Q: What surface of the target does the binder cover?

A: The target is a darcynin family protein from Streptomycetaceae. The minibinder lays its first and third helices across a patch of helix, strand and loop, where aromatic and aliphatic side chains sit among charged ones. All structures and binding effects here are computed, not measured, and may be mistaken.

Q: These are the sequences.

Target: MCRRRAPTSEQSRPPPRVTTTVAPGGPMKTTIVLLTSFSRTWHALDPADRRKIEEEHLQPLVGRYADRLSIRFFNSLGFDPRFSHMVVIEAADLRDYYFFIEEFRDNHLLAQGFVTIERIILGYEDGYPQFDAAEDARAGAGVPA

Starting binder: MSRSSRAFSEAAFYRLMQMLTDAFNAANTDPEEALARLRRFQKAYRKAYPKASPEDRRFLRTLRRNFVSLVYSALEERRRR

The two are predicted to dock like this:
């Protein structure tokens, strides 16, 4: 488990996944999970058309944020047919996530109704203690523990 | 000094983003709950806004504006299904 704000040495954890880059960063890295569904119209497209749409509209958006967000896509066709995919985003700066999600909502896939965001889950990847301490310090007028 | 200010700003942004996320998720199931969570967000926004830096205030205004639109769009889409 990634514990603290400060990055640990690369040797203290299993090798990172190729698609995941440890955000340089703040100790308050945020994880966002988008639960998404694909429409019947999307499934009716030929595979070549789907790939073309992804390459022309989705990939450029993801690429623009590649150095600021870790964005991973998971297929989650499980018991709930309303959630076909999960998008897991790690952000050291929530402003980057906010700009991404604004552009994602305007992206061709979502604007045309091919993809719908059904639910968003927001949380700290490593737990709450540092967030609670920061909030307490702010609320307590700078009286640290 | 800027490092300390940024840390507090980020925690405040996280809390506001949690409230927005909760309202969005509620819009998919319960429009009255979504509106109640939006009211809670507005109260927290009013407390955070005067304490924010000028740059953060610009971001907060944009966030609020777009969040209201997002919640209402979700309410319309889900109730029509």
């Amino acid at each position: 488990m990634c514990r603290r704000r400060a990055p640990t040495s690369e040797q203290s954890r299993p090798p990172p996944r190729v698609t995941t880059t440890v955000a340089p960063g703040g100790p308050m890295k945020t994880t966002i999970v988008l639960l998404t569904s694909f429409s019947r119209t999307w499934h009716a497209l030929d595979p070549a058309d789907r790939r073309k749409i992804e390459e022309e509209h989705l990939q450029p958006l993801v690429g623009r944020y590649a150095d600021r967000l870790s964005i991973r896509f998971f297929n989650s066709l499980g018991f709930d047919p309303r959630f076909s995919h999960m998008v897991v985003i790690e952000a050291a700066d929530l402003r980057d996530y906010y700009f991404f999600i604004e552009e994602f909502r305007d992206n061709h896939l979502l604007a045309q109704g091919f993809v719908t965001i059904e639910r968003i889950i927001l949380g700290y990847e490593d737990g709450y203690p540092q967030f609670d301490a920061a909030e307490d310090a702010r609320a307590g007028a700078g009286v640290p523990a | 000094m800027s490092r300390s200010s940024r840390a507090f700003s980020e925690a405040a942004f996280y809390r506001l983003m949690q409230m927005l996320t909760d309202a969005f998720n509620a819009a998919n199931t319960d429009p009255e709950e979504a509106l109640a969570r939006l009211r809670r967000f507005q109260k927290a926004y009013r407390k955070a806004y005067p304490k924010a830096s000028p740059e953060d205030r610009r971001f907060l205004r944009t966030l609020r504006r777009n969040f209201v639109s997002l919640v209402y769009s979700a309410l319309e889409e889900r109730r029509r299904r």

The first design combines Y14L and F24W in the binder's first helix. Y14 packs against target T30, L94, L122, G123, Y124 and F131, and F24 against I117 and I120. Do these mutations cost any binding?

A: Yes, the predicted loss is large. The binder cannot be placed reliably, so its new contacts are unknown. Shrinking one aromatic residue while enlarging another may spoil the helix's fit.

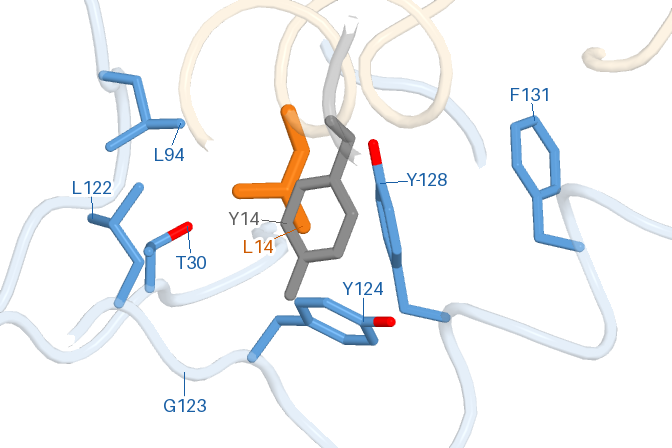
Y14L near target T30, L94, L122, Y124 and F131, with the old side chain gray, the new one orange and target residues blue. Each close-up shows one of several predicted models, with close polar atoms joined by dashes; the text counts only contacts that most of the models share.

Q: Binder T21 touches target I120, while N25, a turn along, touches R119 and hydrogen-bonds to the I120 backbone. Do T21L and N25I make the association less stable?

A: Yes, it is predicted to be far less stable, again without a trustworthy pose. Isoleucine's side chain cannot make that hydrogen bond, and leucine may crowd the strand, but their effects cannot be separated.

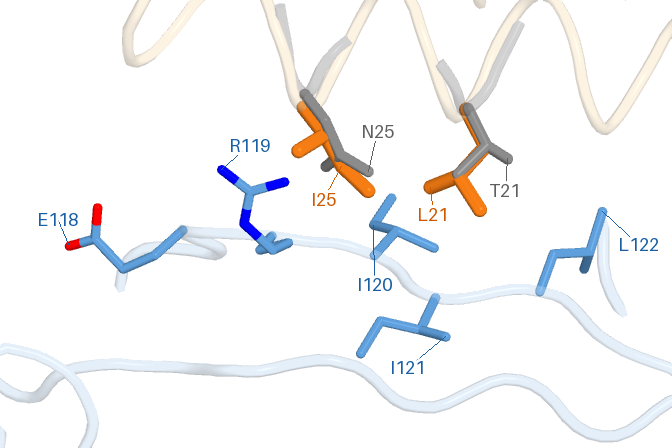
T21L and N25I, overlaid on the earlier pose, beside target residues E118 to L122.

Q: How would binding shift with F8L and Y14L? Binder F8 is a loop residue without steady target contact, while Y14 has that broad cluster.

A: It would likely weaken. L8 also stays clear, and L14 reaches only target Y124 and F131. Leucine probably fills too little of the tyrosine's space.

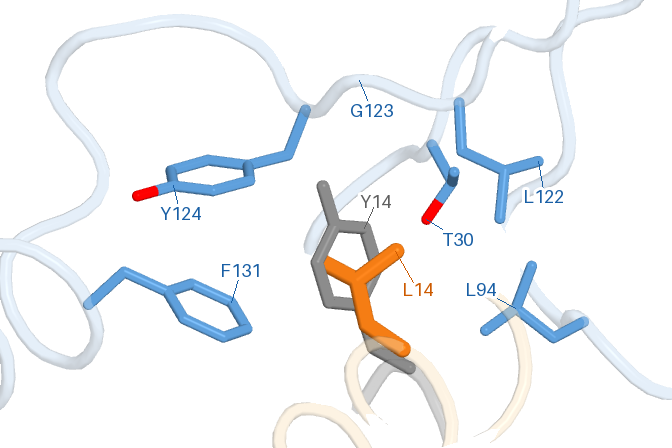
Y14L among target T30, L94, L122, G123, Y124 and F131.

Q: Take Y14L alone, replacing the same ring in that cluster. Is it affinity-enhancing, reducing or neutral?

A: Affinity-reducing, in the prediction. L14 touches just target L94 and Y124, and new contacts from binder F24 to E118 and R119 do not compensate. This isolates the cost of replacing tyrosine, and suggests F24W added to the first design's larger loss.

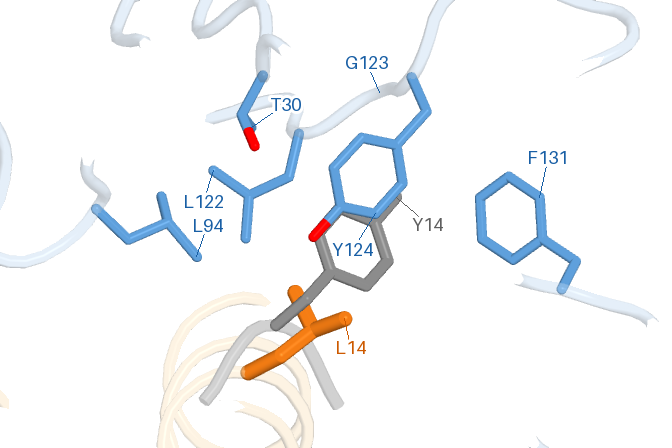
Y14L with target L94, Y124 and their neighbours.

Q: R6K changes a binder loop residue with no steady contact, and Y14W puts a larger ring in the cluster. Does this pair give better affinity than the starting binder?

A: No, predicted affinity is poorer. K6 stays clear. W14 keeps most of the contacts and adds target M28, but loses T30 and L94. Since smaller and larger replacements both fare worse, tyrosine's shape seems to matter. The start remains the best design so far.

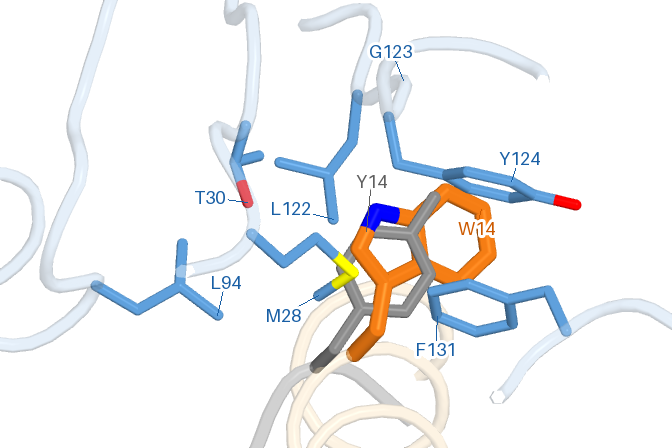
Y14W among target M28, T30, L94, L122, G123, Y124 and F131.

Q: In the binder's third helix, D56 forms a salt bridge with target R95, and L63 rests on Y98. What's the verdict on D56G with L63M?

A: Unfavourable, with much weaker predicted binding. M63 still meets Y98, but the salt bridge disappears, as does binder N66's hydrogen bond to Y98. Losing the charge pair and putting flexible glycine in a helix could both hurt, though methionine may share responsibility.

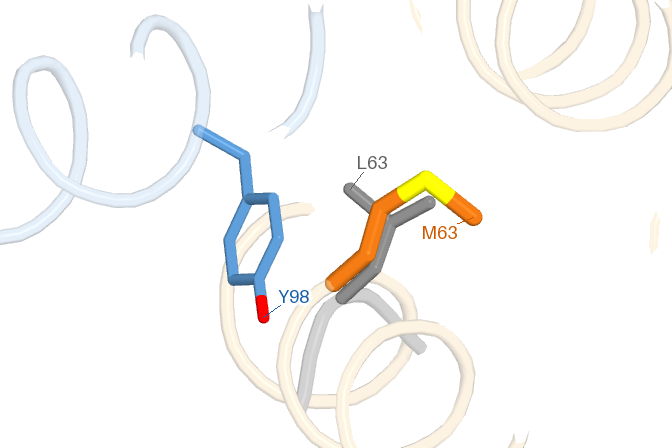
L63M beside target Y98, with the old binder overlaid on the new pose.

Q: Binder E10 sits near target D93, another negative charge, and binder N28 hydrogen-bonds to the E118 backbone. Do E10Q and N28K cost any binding?

A: No, the model shows a gain. Q10 touches target M28 and hydrogen-bonds to D93 and the L94 backbone. K28 forms a salt bridge with E118 and hydrogen-bonds to the I117 backbone. Removing a repulsion and adding an attraction could each help. Both carry forward in the best design so far.

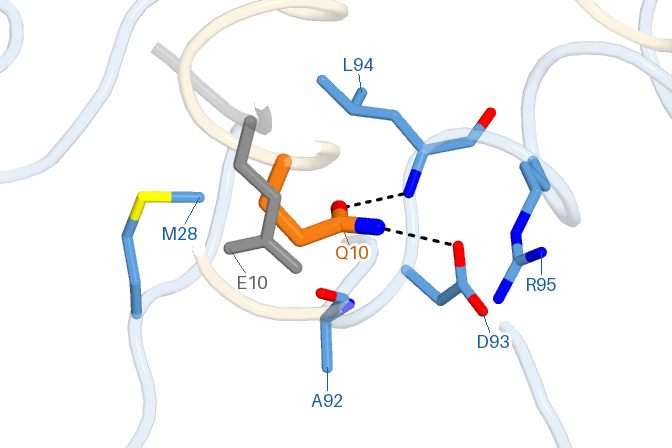
E10Q beside target M28, A92, D93, L94 and R95.

Q: Binder F13 now lies against target L94 and R95, while K47, in the second helix, has no steady contact. Do F13Y and K47R destabilise the association?

A: No, predicted stability is about the same. Y13 keeps both neighbours and R47 stays clear, although the pose shifts and binder A11 and Y14 lose touch with target F131. The added hydroxyl seems tolerated without benefit, and neither mutation is kept.

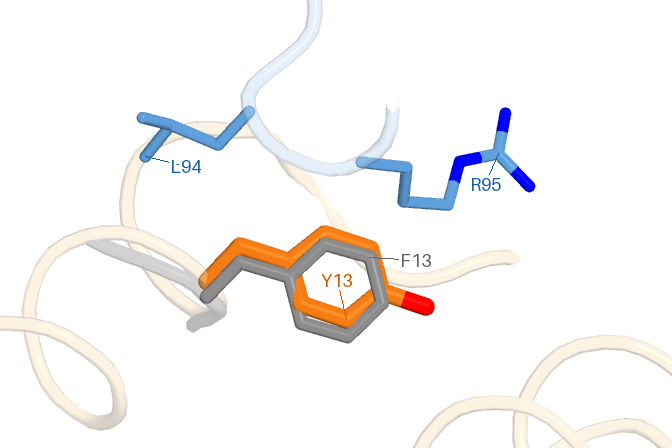
F13Y beside target L94 and R95.

Q: How would binding shift with A52V, at a binder loop position without steady target contact?

A: It would probably not shift. Valine also stays clear. A few contacts elsewhere drop out, including a recently gained salt bridge from binder E55 to target R95, so they may be marginal. Alanine stays.

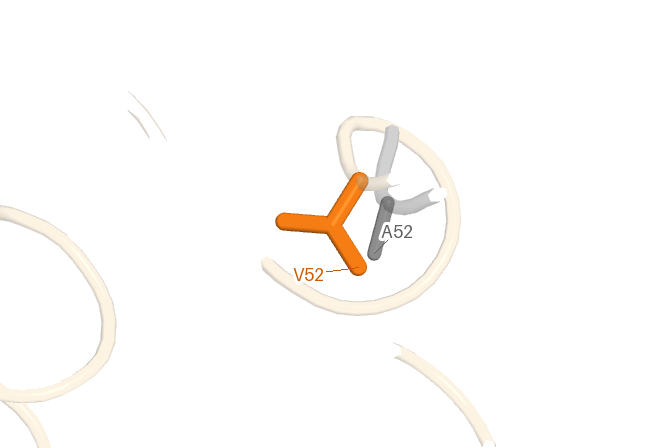
A52V, with the old binder overlaid on the new pose and no target residue close enough to draw.

Q: Binder L70, in the third helix, packs against target R105. How would you categorise L70M?

A: Affinity-enhancing, as modelled. M70 touches the same residue, so the contacts do not explain the gain. Flexible methionine may settle better along arginine's hydrocarbon stem. It joins Q10 and K28 in the best design so far.

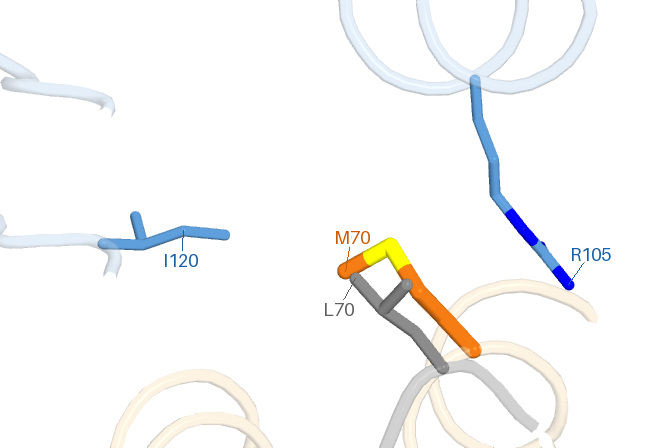
L70M with target R105 and I120.

Q: Binder F59 nestles against target R95, Y98 and F99. Does F59W give better affinity than the best design so far?

A: No, poorer affinity is predicted. Tryptophan keeps all three neighbours, so no lost contact accounts for it. The larger ring may fit less comfortably.

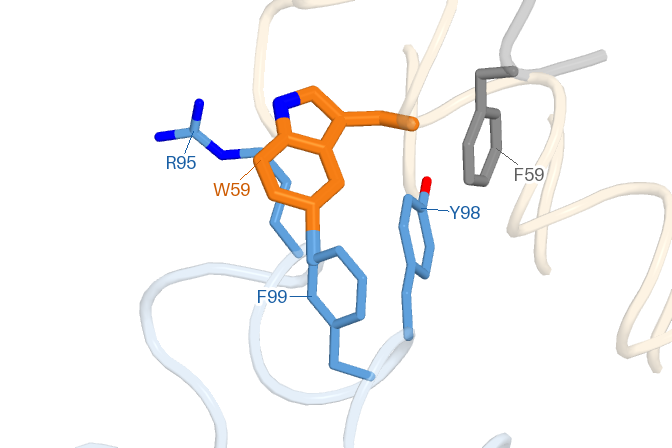
F59W against target R95, Y98 and F99.

Q: What's the verdict on F59Y, which adds a hydroxyl to the ring contacting those three residues?

A: Unfavourable, with weaker predicted binding. Y59 retains only target R95, losing Y98 and F99. Both replacements add bulk and a polar group, suggesting this spot suits a plain phenyl ring. F59 stays.

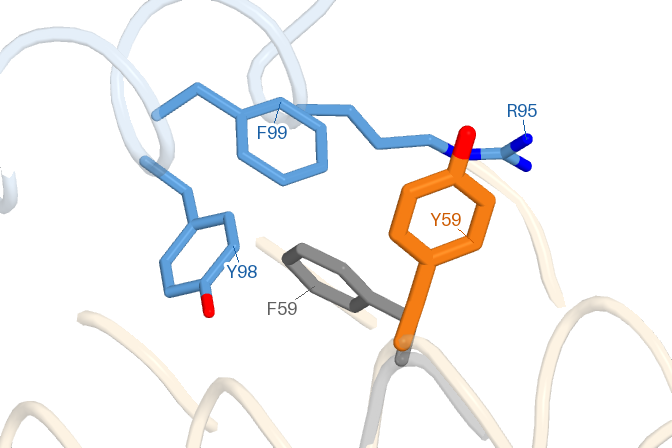
F59Y beside target R95, Y98 and F99.

Q: Binder A11 touches target F131, and D56 pairs with R95. Do A11N and D56W cost any binding?

A: Yes, a great deal, by the prediction. N11 leaves F131 and only grazes target M28. W56 rests on R95 without a salt bridge, and binder Q10 loses its hydrogen bonds. Asparagine may displace that end of the helix. Both designs that remove D56 fare much worse, though each carries another mutation.

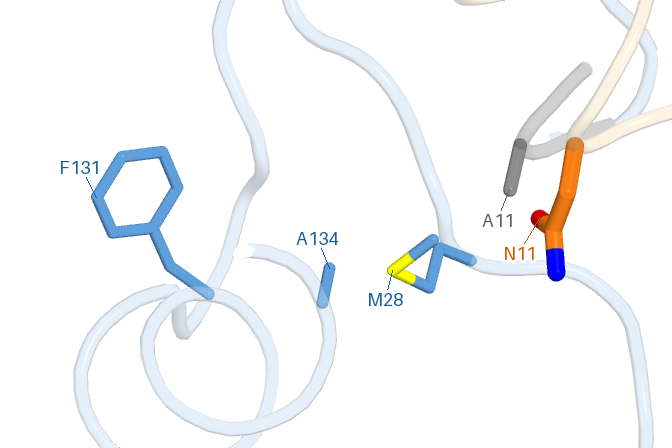
A11N with target M28, F131 and A134.

Q: Next are F13L and T62R. Binder F13 touches target L94 and R95, while T62 packs against Y98 and hydrogen-bonds to it through the binder's backbone. Does the association become less stable?

A: No, it is predicted to become more stable. L13 touches only L94. R62 keeps the Y98 contacts, reaches F99 and forms a salt bridge with E102. That charge pair might help, or leucine might fit more easily. Both mutations enter the best design so far.

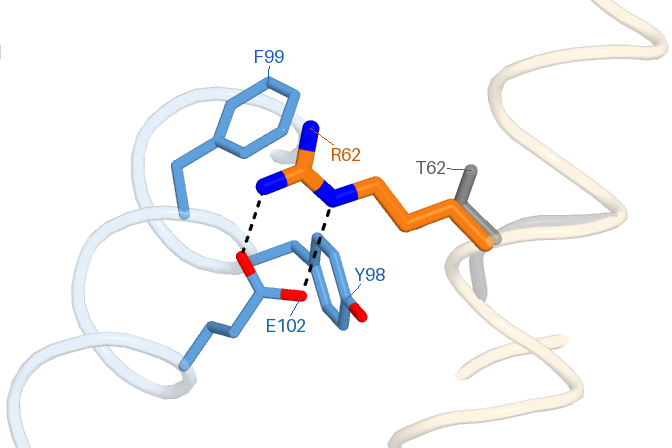
T62R beside target Y98, F99 and E102.

Q: How would binding shift with R6M and R62A? Binder R6 has no steady contact, while R62 has those contacts with target Y98, F99 and E102.

A: It would probably stay about level. M6 stays clear, and A62 keeps only the backbone hydrogen bond, while binder N66 gains packing against Y98 and E102. The salt bridge therefore looks dispensable, and F13L may have contributed to the previous gain, though it is never tested alone. Neither new mutation is kept.

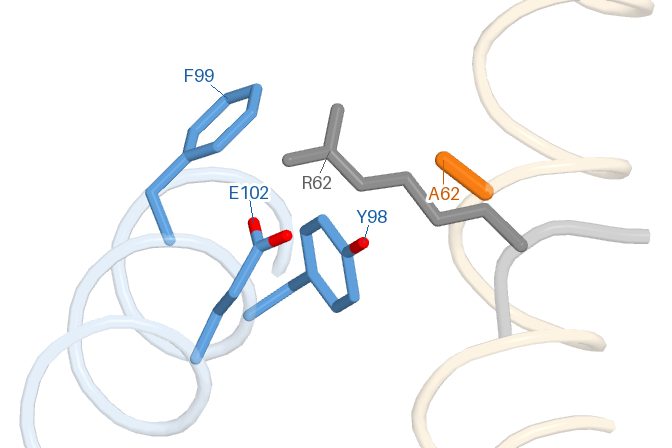
R62A beside target Y98, F99 and E102.

Q: Binder L20 sits in the first helix without steady target contact. How would you categorise L20I?

A: Affinity-neutral, in the model. Isoleucine also stays clear, and small gains in packing, such as binder F67 against target Y98 and I101, bring no evident benefit. Similar size and chemistry probably make the swap tolerable. L20 stays.

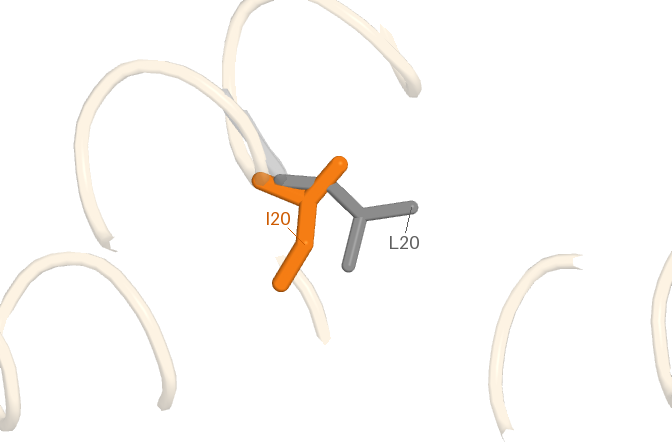
L20I, with no target residue close enough to draw.

Q: Which design is best overall?

A: The one carrying E10Q, F13L, N28K, T62R and L70M. It has a confidently modelled interface and is predicted to bind far better than the start.

Final binder: MSRSSRAFSQAALYRLMQMLTDAFNAAKTDPEEALARLRRFQKAYRKAYPKASPEDRRFLRRLRRNFVSMVYSALEERRRR

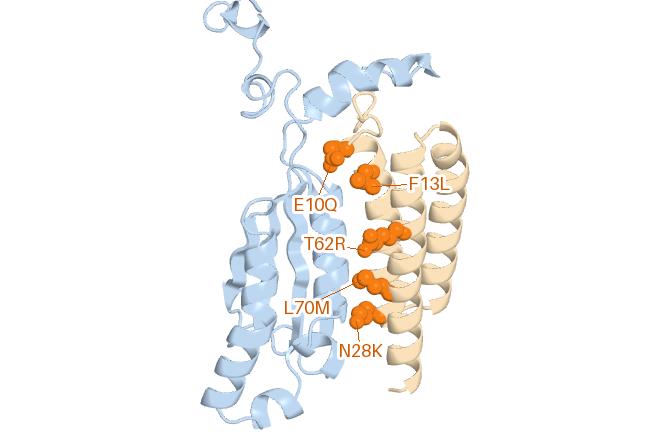
The final complex, with the target pale blue, the binder pale orange and side chains that differ from the start as orange spheres.

Q: What does this target want from a binder?

A: The predictions favor two aromatic anchors: binder Y14 against target T30, L94 and L122 to Y124, and binder F59 against R95, Y98 and F99. They favor methionine at 70 beside target R105. Paired mutations support neutral glutamine at 10 near target D93, lysine at 28 near E118, and aspartate at 56 opposite R95. Leucine suits position 13, while arginine at 62 appears optional.

They also favor, less directly, keeping binder A11 small and leaving T21, F24 and N25 along the target's strand, where N25 hydrogen-bonds to the backbone. The changes to avoid are resizing either anchor, adding polarity at 59, and giving up the D56 salt bridge or N25 hydrogen bond for side chains that cannot replace them.